Target, a DUF6932 family protein from Burkholderiaceae: MVLPPYVGPTPTDPGSMSPFPASFSEYALAFGYSEPRISILRGLHTYRSELRAQGFAGFQWFDGSFSEQVELSRGRPPGDIDVVTFCYRPSHLLDNGAFRAWAVANQSLLHPKELKSRLKCEAFFIDMHKPPHILVNDVRYWTGLFSHQRNTSLWKGMVQVPLQSDDDDAVALLG

Starting design, a minibinder of 75 residues: MIEEFEKKSKEEQKKILLEILDKLYDIKRAKMKEIKKLMKEKGRNNPELIEMRQNVQDDLRIIFFSKIEVRFMLQ

Structure prediction before any mutation:
Amino acid sequence: MVLPPYVGPTPTDPGSMSPFPASFSEYALAFGYSEPRISILRGLHTYRSELRAQGFAGFQWFDGSFSEQVELSRGRPPGDIDVVTFCYRPSHLLDNGAFRAWAVANQSLLHPKELKSRLKCEAFFIDMHKPPHILVNDVRYWTGLFSHQRNTSLWKGMVQVPLQSDDDDAVALLG
Amino acid sequence: MIEEFEKKSKEEQKKILLEILDKLYDIKRAKMKEIKKLMKEKGRNNPELIEMRQNVQDDLRIIFFSKIEVRFMLQ
């Protein structure tokens, strides 16, 4: 089972389209129904906390096999979660030189394969302060990639969660 | 009571249903907190508490998808 790409009678109503907003607790408690999933959600909680500790605000889109019932369709649990984080820079990183220096020093927060290995999050960072036309291309790319099932190209929905949410309360209730 | 609900506008119906689902979410979240407390007291491997937790987990998942349906289906 996958999230629908939209609900209601027509795909043209923007208010009926994915991404669907949720709090971290709503998402985590809905999808944290097995020990492998709980482990991934703990890694996601850590990643979100590390981004907030750097002063970032923003929101995330979640997708991949984690947002599907792959236990039923594939006979195995998800191994990770696919995450795109749209980050607003803190004031001390508004200068592009400062941001570039920060990025060089903090590759452990930006490299998807390293984050996947360490935290079970294949996580992609989107800087909301990049030029608007580049940001539009990123949004187009990730919307396209996250709105389809990998093997079927069928449309699916995704969830949006604020980076600032009820994370600690949610994690206390997992597993 | 169903006839009174059916006479309301779509926006009023949506608001009522979402309020009910939010209250149900709060009830189930509080139940999960109680189960977690019992697991600390009686052991996290207690099979009855594991089953209770799973049932509440299933309810929370259903509420999540129901809110999506209500938020957008009644427009």

The site combined the target's helical stretch from S25 to F31, the loop around Y33, a largely nonpolar patch including L3, V7 and F20, and the C-terminal end around L173. The binder faced it with its second and third helices. All structures and binding effects described here were predicted from computer models of the interface, not measured.

## Variant 1: position 61

Changing R to D at position 61 was predicted to impair binding severely. The arginine, on helix 3, had rested against the target's A30 and Y33, and with aspartate the model found no reliable placement for the binder. A short, negatively charged side chain probably suited this nonpolar surface poorly.

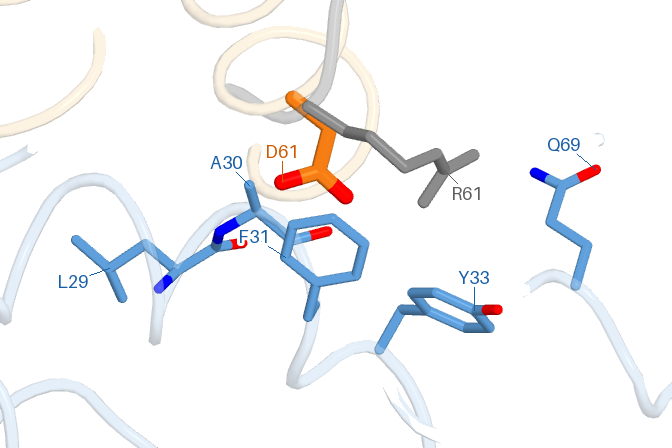
R to D at position 61, overlaid on the earlier pose near target A30 and Y33, with the old side chain gray, the new one orange and target residues blue. Dashes in these pictures mark polar contacts in a single prediction; the text goes by what most predictions agree on, which may be fewer bonds.

## Variant 2: position 53

With R to K at position 53, predicted binding was essentially unchanged. Lysine kept the contact with the target's G175 but lost the hydrogen bond to the backbone of L173, which apparently mattered little. Arginine was retained.

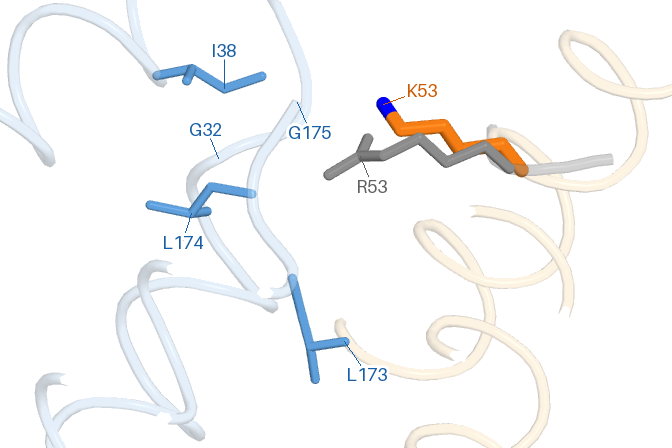
R to K at position 53, beside target L173, L174 and G175.

## Variant 3: position 64

The predicted effect of F to H at position 64 was strongly negative. The phenylalanine had sat among the target's E26, Y27, A30, F31 and V159, whereas histidine left the binding mode uncertain. Its smaller, more polar ring was presumably a poor match for this mostly hydrophobic pocket.

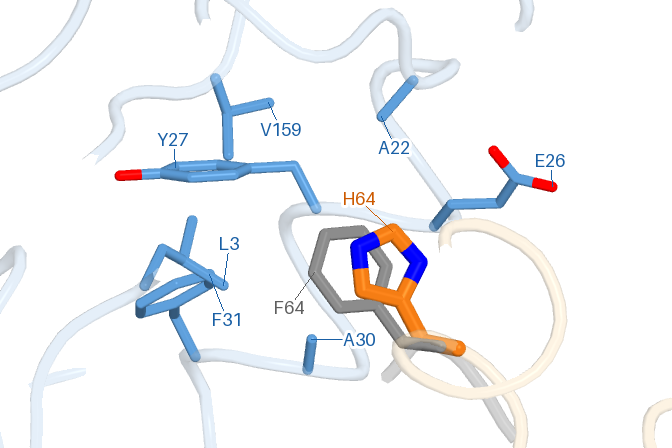
F to H at position 64, among target Y27, A30, F31 and V159.

## Variant 4: position 25

The modelled interaction got weaker with Y to L at position 25, on helix 2. Leucine still touched the target's E26 but could not reproduce the tyrosine's hydrogen bond to S25. Farther away, the binder's K36 and R53 lost hydrogen bonds to the target's C-terminal backbone.

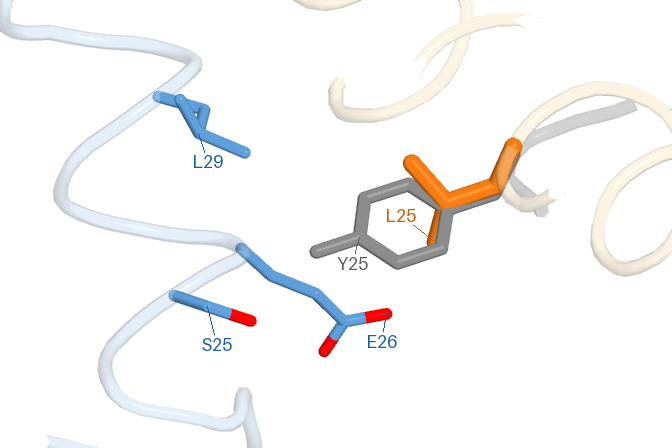
Y to L at position 25, beside target S25, E26 and L29.

## Variant 5: positions 25, 36 and 61

Combining Y to F at position 25, K to I at position 36 and R to I at position 61 reduced predicted binding. Nonpolar contacts survived at all three positions, but hydrogen bonds disappeared from position 25 to the target's S25 and from position 36 to the backbone of L174 and G175. Those losses may explain the result, although no single substitution could be blamed.

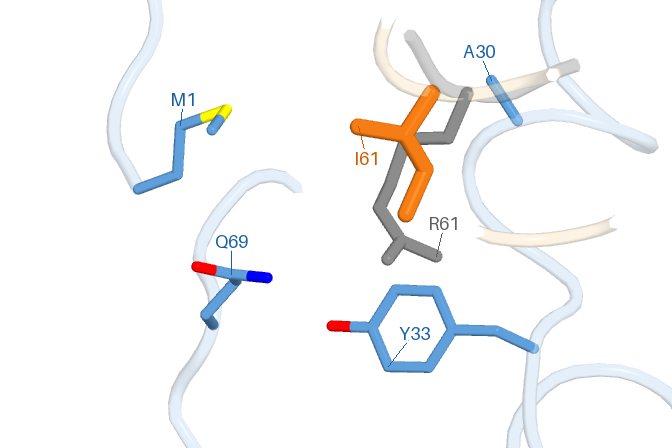
R to I at position 61, near target A30 and Y33.

## Variant 6: position 29

R to N at position 29 made the design far less likely to bind, by the model. The arginine had reached across the target's L173, hydrogen-bonded to S25 and formed salt bridges with D166 and D169. Asparagine, which has neither that reach nor that charge, gave no dependable complex.

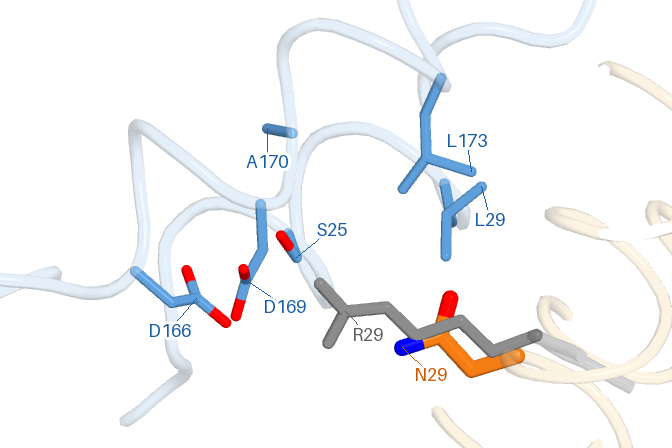
R to N at position 29, near target S25, D166, D169 and L173.

## Variant 7: position 64

For F to E at position 64, predicted binding fell sharply, and the model could not settle the binder on the target. Glutamate would bring a negative charge into the pocket lined by the target's A30, F31 and V159, next to the acidic E26. As with histidine, the likely problem was polarity where a hydrophobic ring had been.

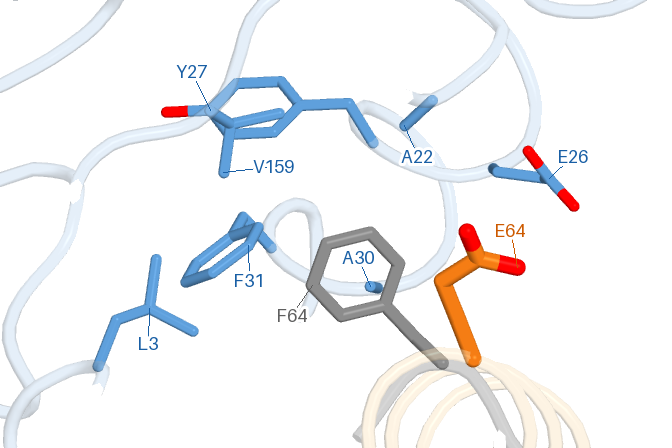
F to E at position 64, overlaid on the earlier pose among target E26, A30, F31 and V159.

## Variant 8: position 68

I to A at position 68 left predicted binding about the same. Isoleucine had leaned on the target's F20, while alanine only grazed L3 and V7. The binder's F64 gained a contact with L3, perhaps compensating. The starting sequence remained the best design so far.

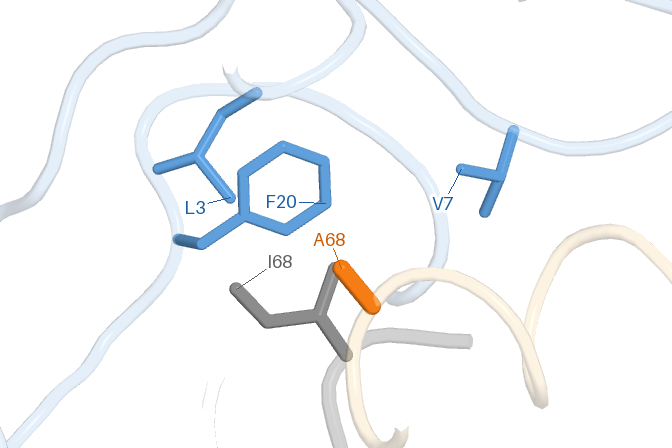
I to A at position 68, near target L3, V7 and F20.

## Variant 9: positions 32, 57 and 60

Together, M to K at position 32, Q to A at position 57 and L to Y at position 60 were predicted to improve binding. Lysine kept methionine's contact with the target's L173 and added a hydrogen bond to the backbone of G175. Alanine gave up glutamine's hydrogen bond to the target's L29 backbone, and tyrosine took over leucine's contact with L29.

The binder's Y25 gained backbone hydrogen bonds, while its R29 lost its salt bridges, suggesting that arginine's reach mattered more than those pairings. The three contributions could not be separated, and all were carried forward.

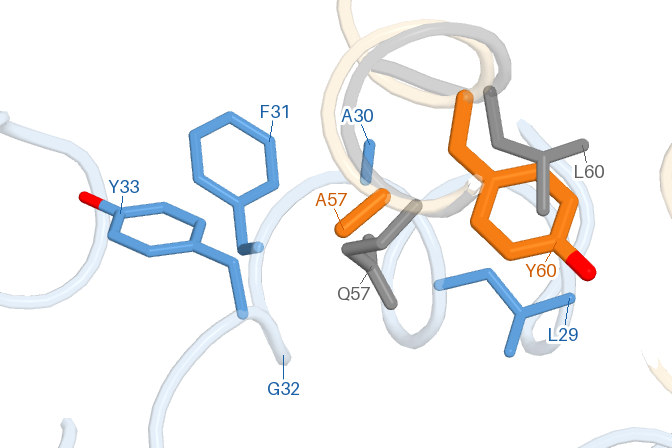
Q to A at position 57 and L to Y at position 60, beside target L29, A30 and Y33.

## Variant 10: position 36

K to N at position 36 strengthened the modelled interaction. Lysine had hydrogen-bonded to the backbone of the target's L174, whereas asparagine bonded to that of A172 and L173 and touched G175. A short amide is well suited to exposed backbone at a helix end. The binder also shifted, its R29 regaining the salt bridge to the target's D169, so the benefit may have been partly indirect. This became the best design so far.

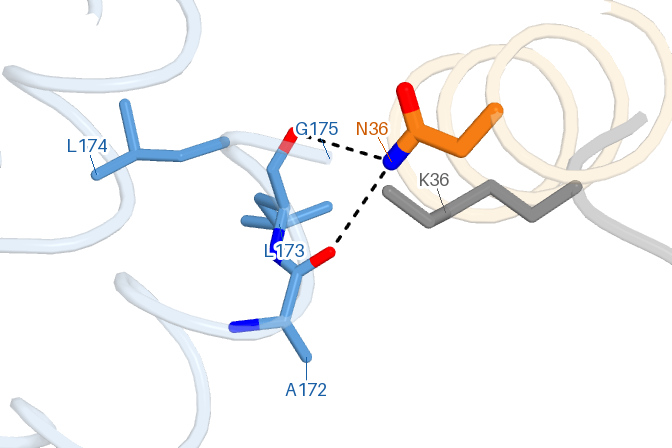
K to N at position 36, beside target A172 to G175.

## Variant 11: position 54

The predicted effect of Q to M at position 54 was strongly negative. Both side chains lay against the target's Y33, so the local contacts did not explain it. Elsewhere, the binder's R29 lost its salt bridge to the target's D169, and the binder's R44 came near the target's like-charged R42.

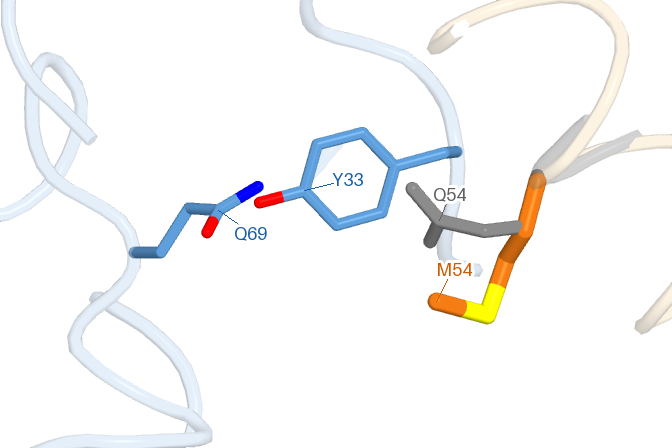
Q to M at position 54, near target Y33 and Q69.

## Variant 12: positions 57 and 64

With A to I at position 57 and F to A at position 64, the design was much less likely to bind, by the model, and had no well-defined position. A57 had fitted against the target's A30 and Y33, and F64 now lay against F20 and A22. Crowding at the first position, removal of the ring at the second, or both could have been responsible.

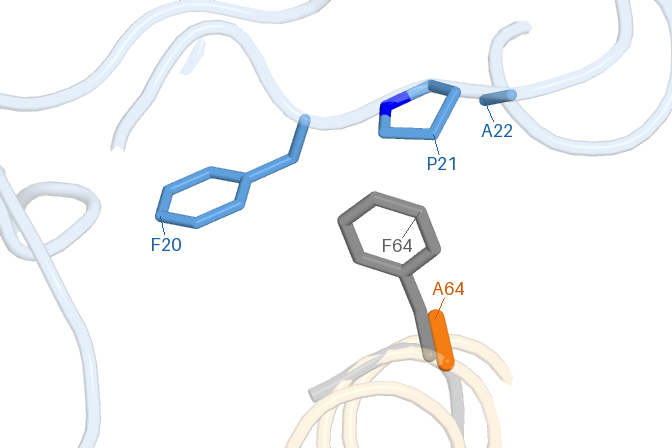
F to A at position 64, overlaid on the earlier pose near target F20, P21 and A22.

## Variant 13: position 67

K to L at position 67 made no appreciable difference to predicted binding. In the best design so far, the lysine only brushed the target's E26, and leucine made no lasting contact, so little was at stake. The substitution was not kept at this stage.

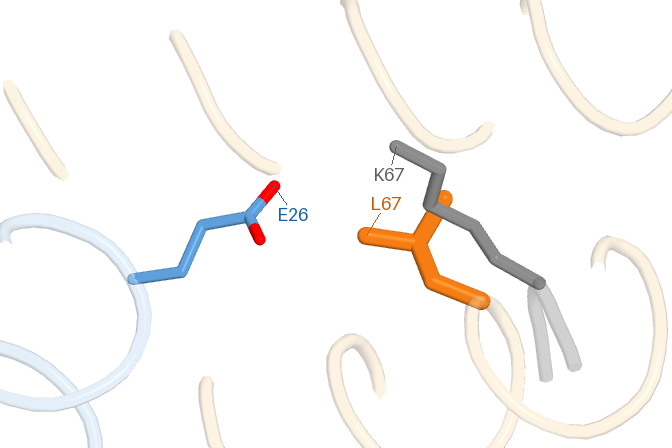
K to L at position 67, near target E26.

## Variant 14: position 26

Predicted binding improved with D to K at position 26 of the binder. Neither side chain was in regular contact with the target, although the binder's Y60 gained a hydrogen bond to the target's E26. Reversing the charge might have favored this acidic neighborhood from a distance, but the contacts did not establish that. The lysine was carried forward.

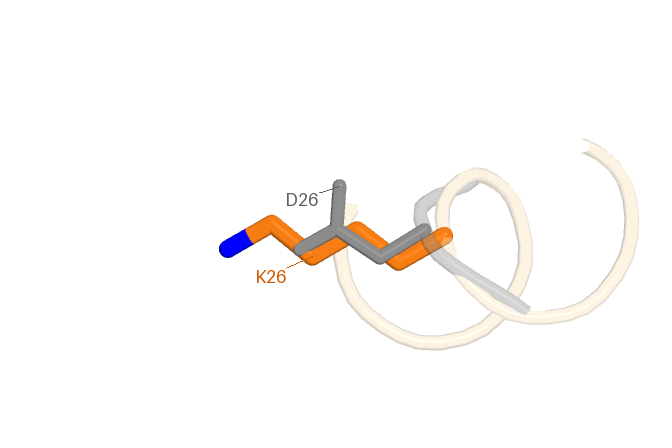
D to K at position 26, with no target residue close enough to be drawn.

## Variant 15: position 25

On its own, Y to F at position 25 was predicted to impair binding. Removing the hydroxyl cost the hydrogen bond to the target's S25, and the ring lost its contact with L29 and only skimmed E26. The binder's R29 and Y60 also lost polar contacts. Every replacement tried here lacked the hydroxyl, suggesting that it helped hold helix 2 in place.

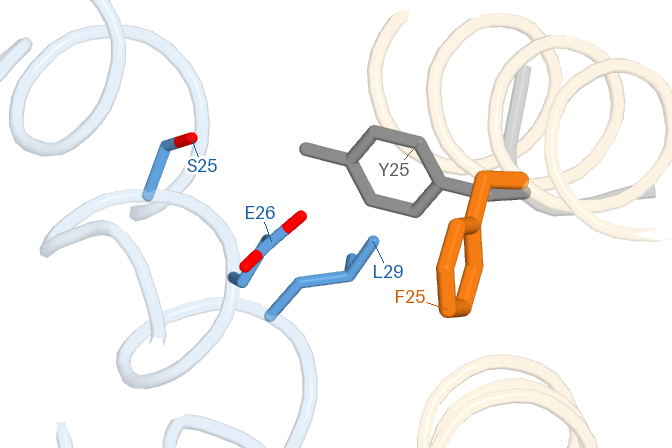
Y to F at position 25, beside target S25, E26 and L29.

## Variant 16: positions 44, 53 and 72

R to Y at position 44, R to K at position 53 and F to W at position 72 together weakened the modelled interaction greatly, leaving no credible arrangement. Both arginines had formed salt bridges with the target's E35, and R53 also hydrogen-bonded to the backbone of Y33. F72 had lain against the target's V7, G15 and S16, where tryptophan may have been too bulky. The cause was not isolated, and the earlier tolerance of lysine at position 53 came from a different set of contacts.

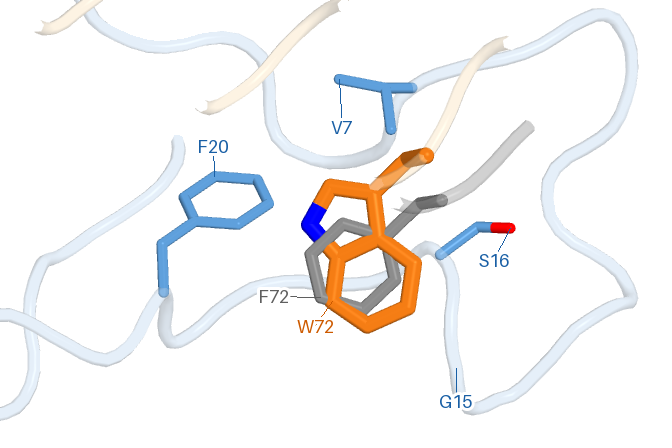
F to W at position 72, near target V7, G15, S16 and F20.

## Variant 17: positions 67 and 72

The predicted effect of K to L at position 67 with F to A at position 72 was positive. Leucine gave up a salt bridge that the lysine had by then formed with the target's E26, and alanine made only light contact with V7, G15 and S16. Meanwhile, the binder's F64 gained contacts with the target's E26 and A30, and its R71 hydrogen-bonded to the backbone of P21. Less bulk at position 72 may have let helix 3 seat better, but that substitution was never tested alone. Both were kept.

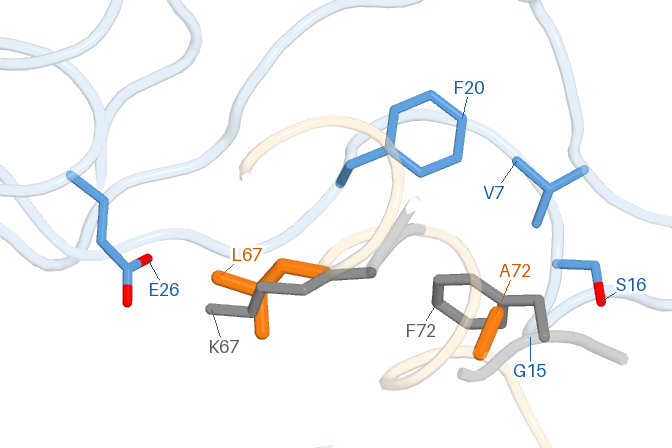
F to A at position 72 and K to L at position 67, near target V7, G15, S16, F20 and E26.

## What the target favors

Variant 17 was the best design overall, with a confidently modelled interface and far better predicted binding than the start. It carried K26, K32, N36, A57, Y60, L67 and A72.

Final design: MIEEFEKKSKEEQKKILLEILDKLYKIKRAKKKEINKLMKEKGRNNPELIEMRQNVADDYRIIFFSLIEVRAMLQ

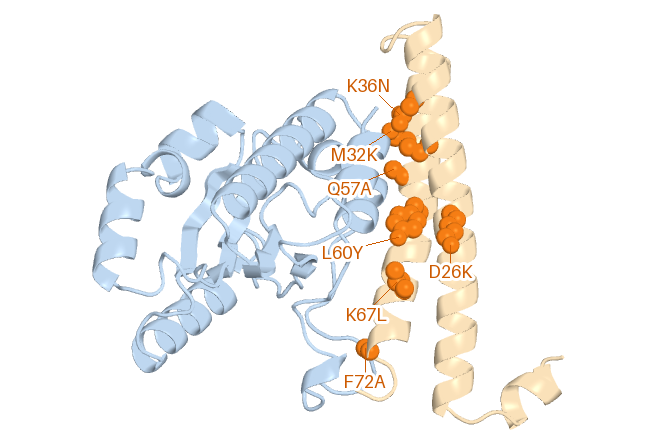
The final complex, with the target pale blue, the binder pale orange and side chains that differ from the start as orange spheres.

On helix 3, the predictions favor a large hydrophobic ring at position 64, against the target's A30, F31 and V159, and a long side chain such as arginine at position 61, beside Y33. They also favor keeping the binder's Q54 and, less certainly, R44 and R53 near the target's E35. Small residues at positions 57 and 72 and tyrosine at 60 were favored only in combinations.

On helix 2, the predictions favor tyrosine at position 25 to hydrogen-bond with the target's S25, arginine at 29 to reach L173, and asparagine at 36 to bond with the C-terminal backbone. Lysine was preferred to aspartate at position 26, and lysine at 32 was favored as part of a group. The changes to avoid, by the model, are polar or acidic residues at position 64, aspartate at 61, methionine at 54, a short side chain at 29 and loss of the hydroxyl at 25.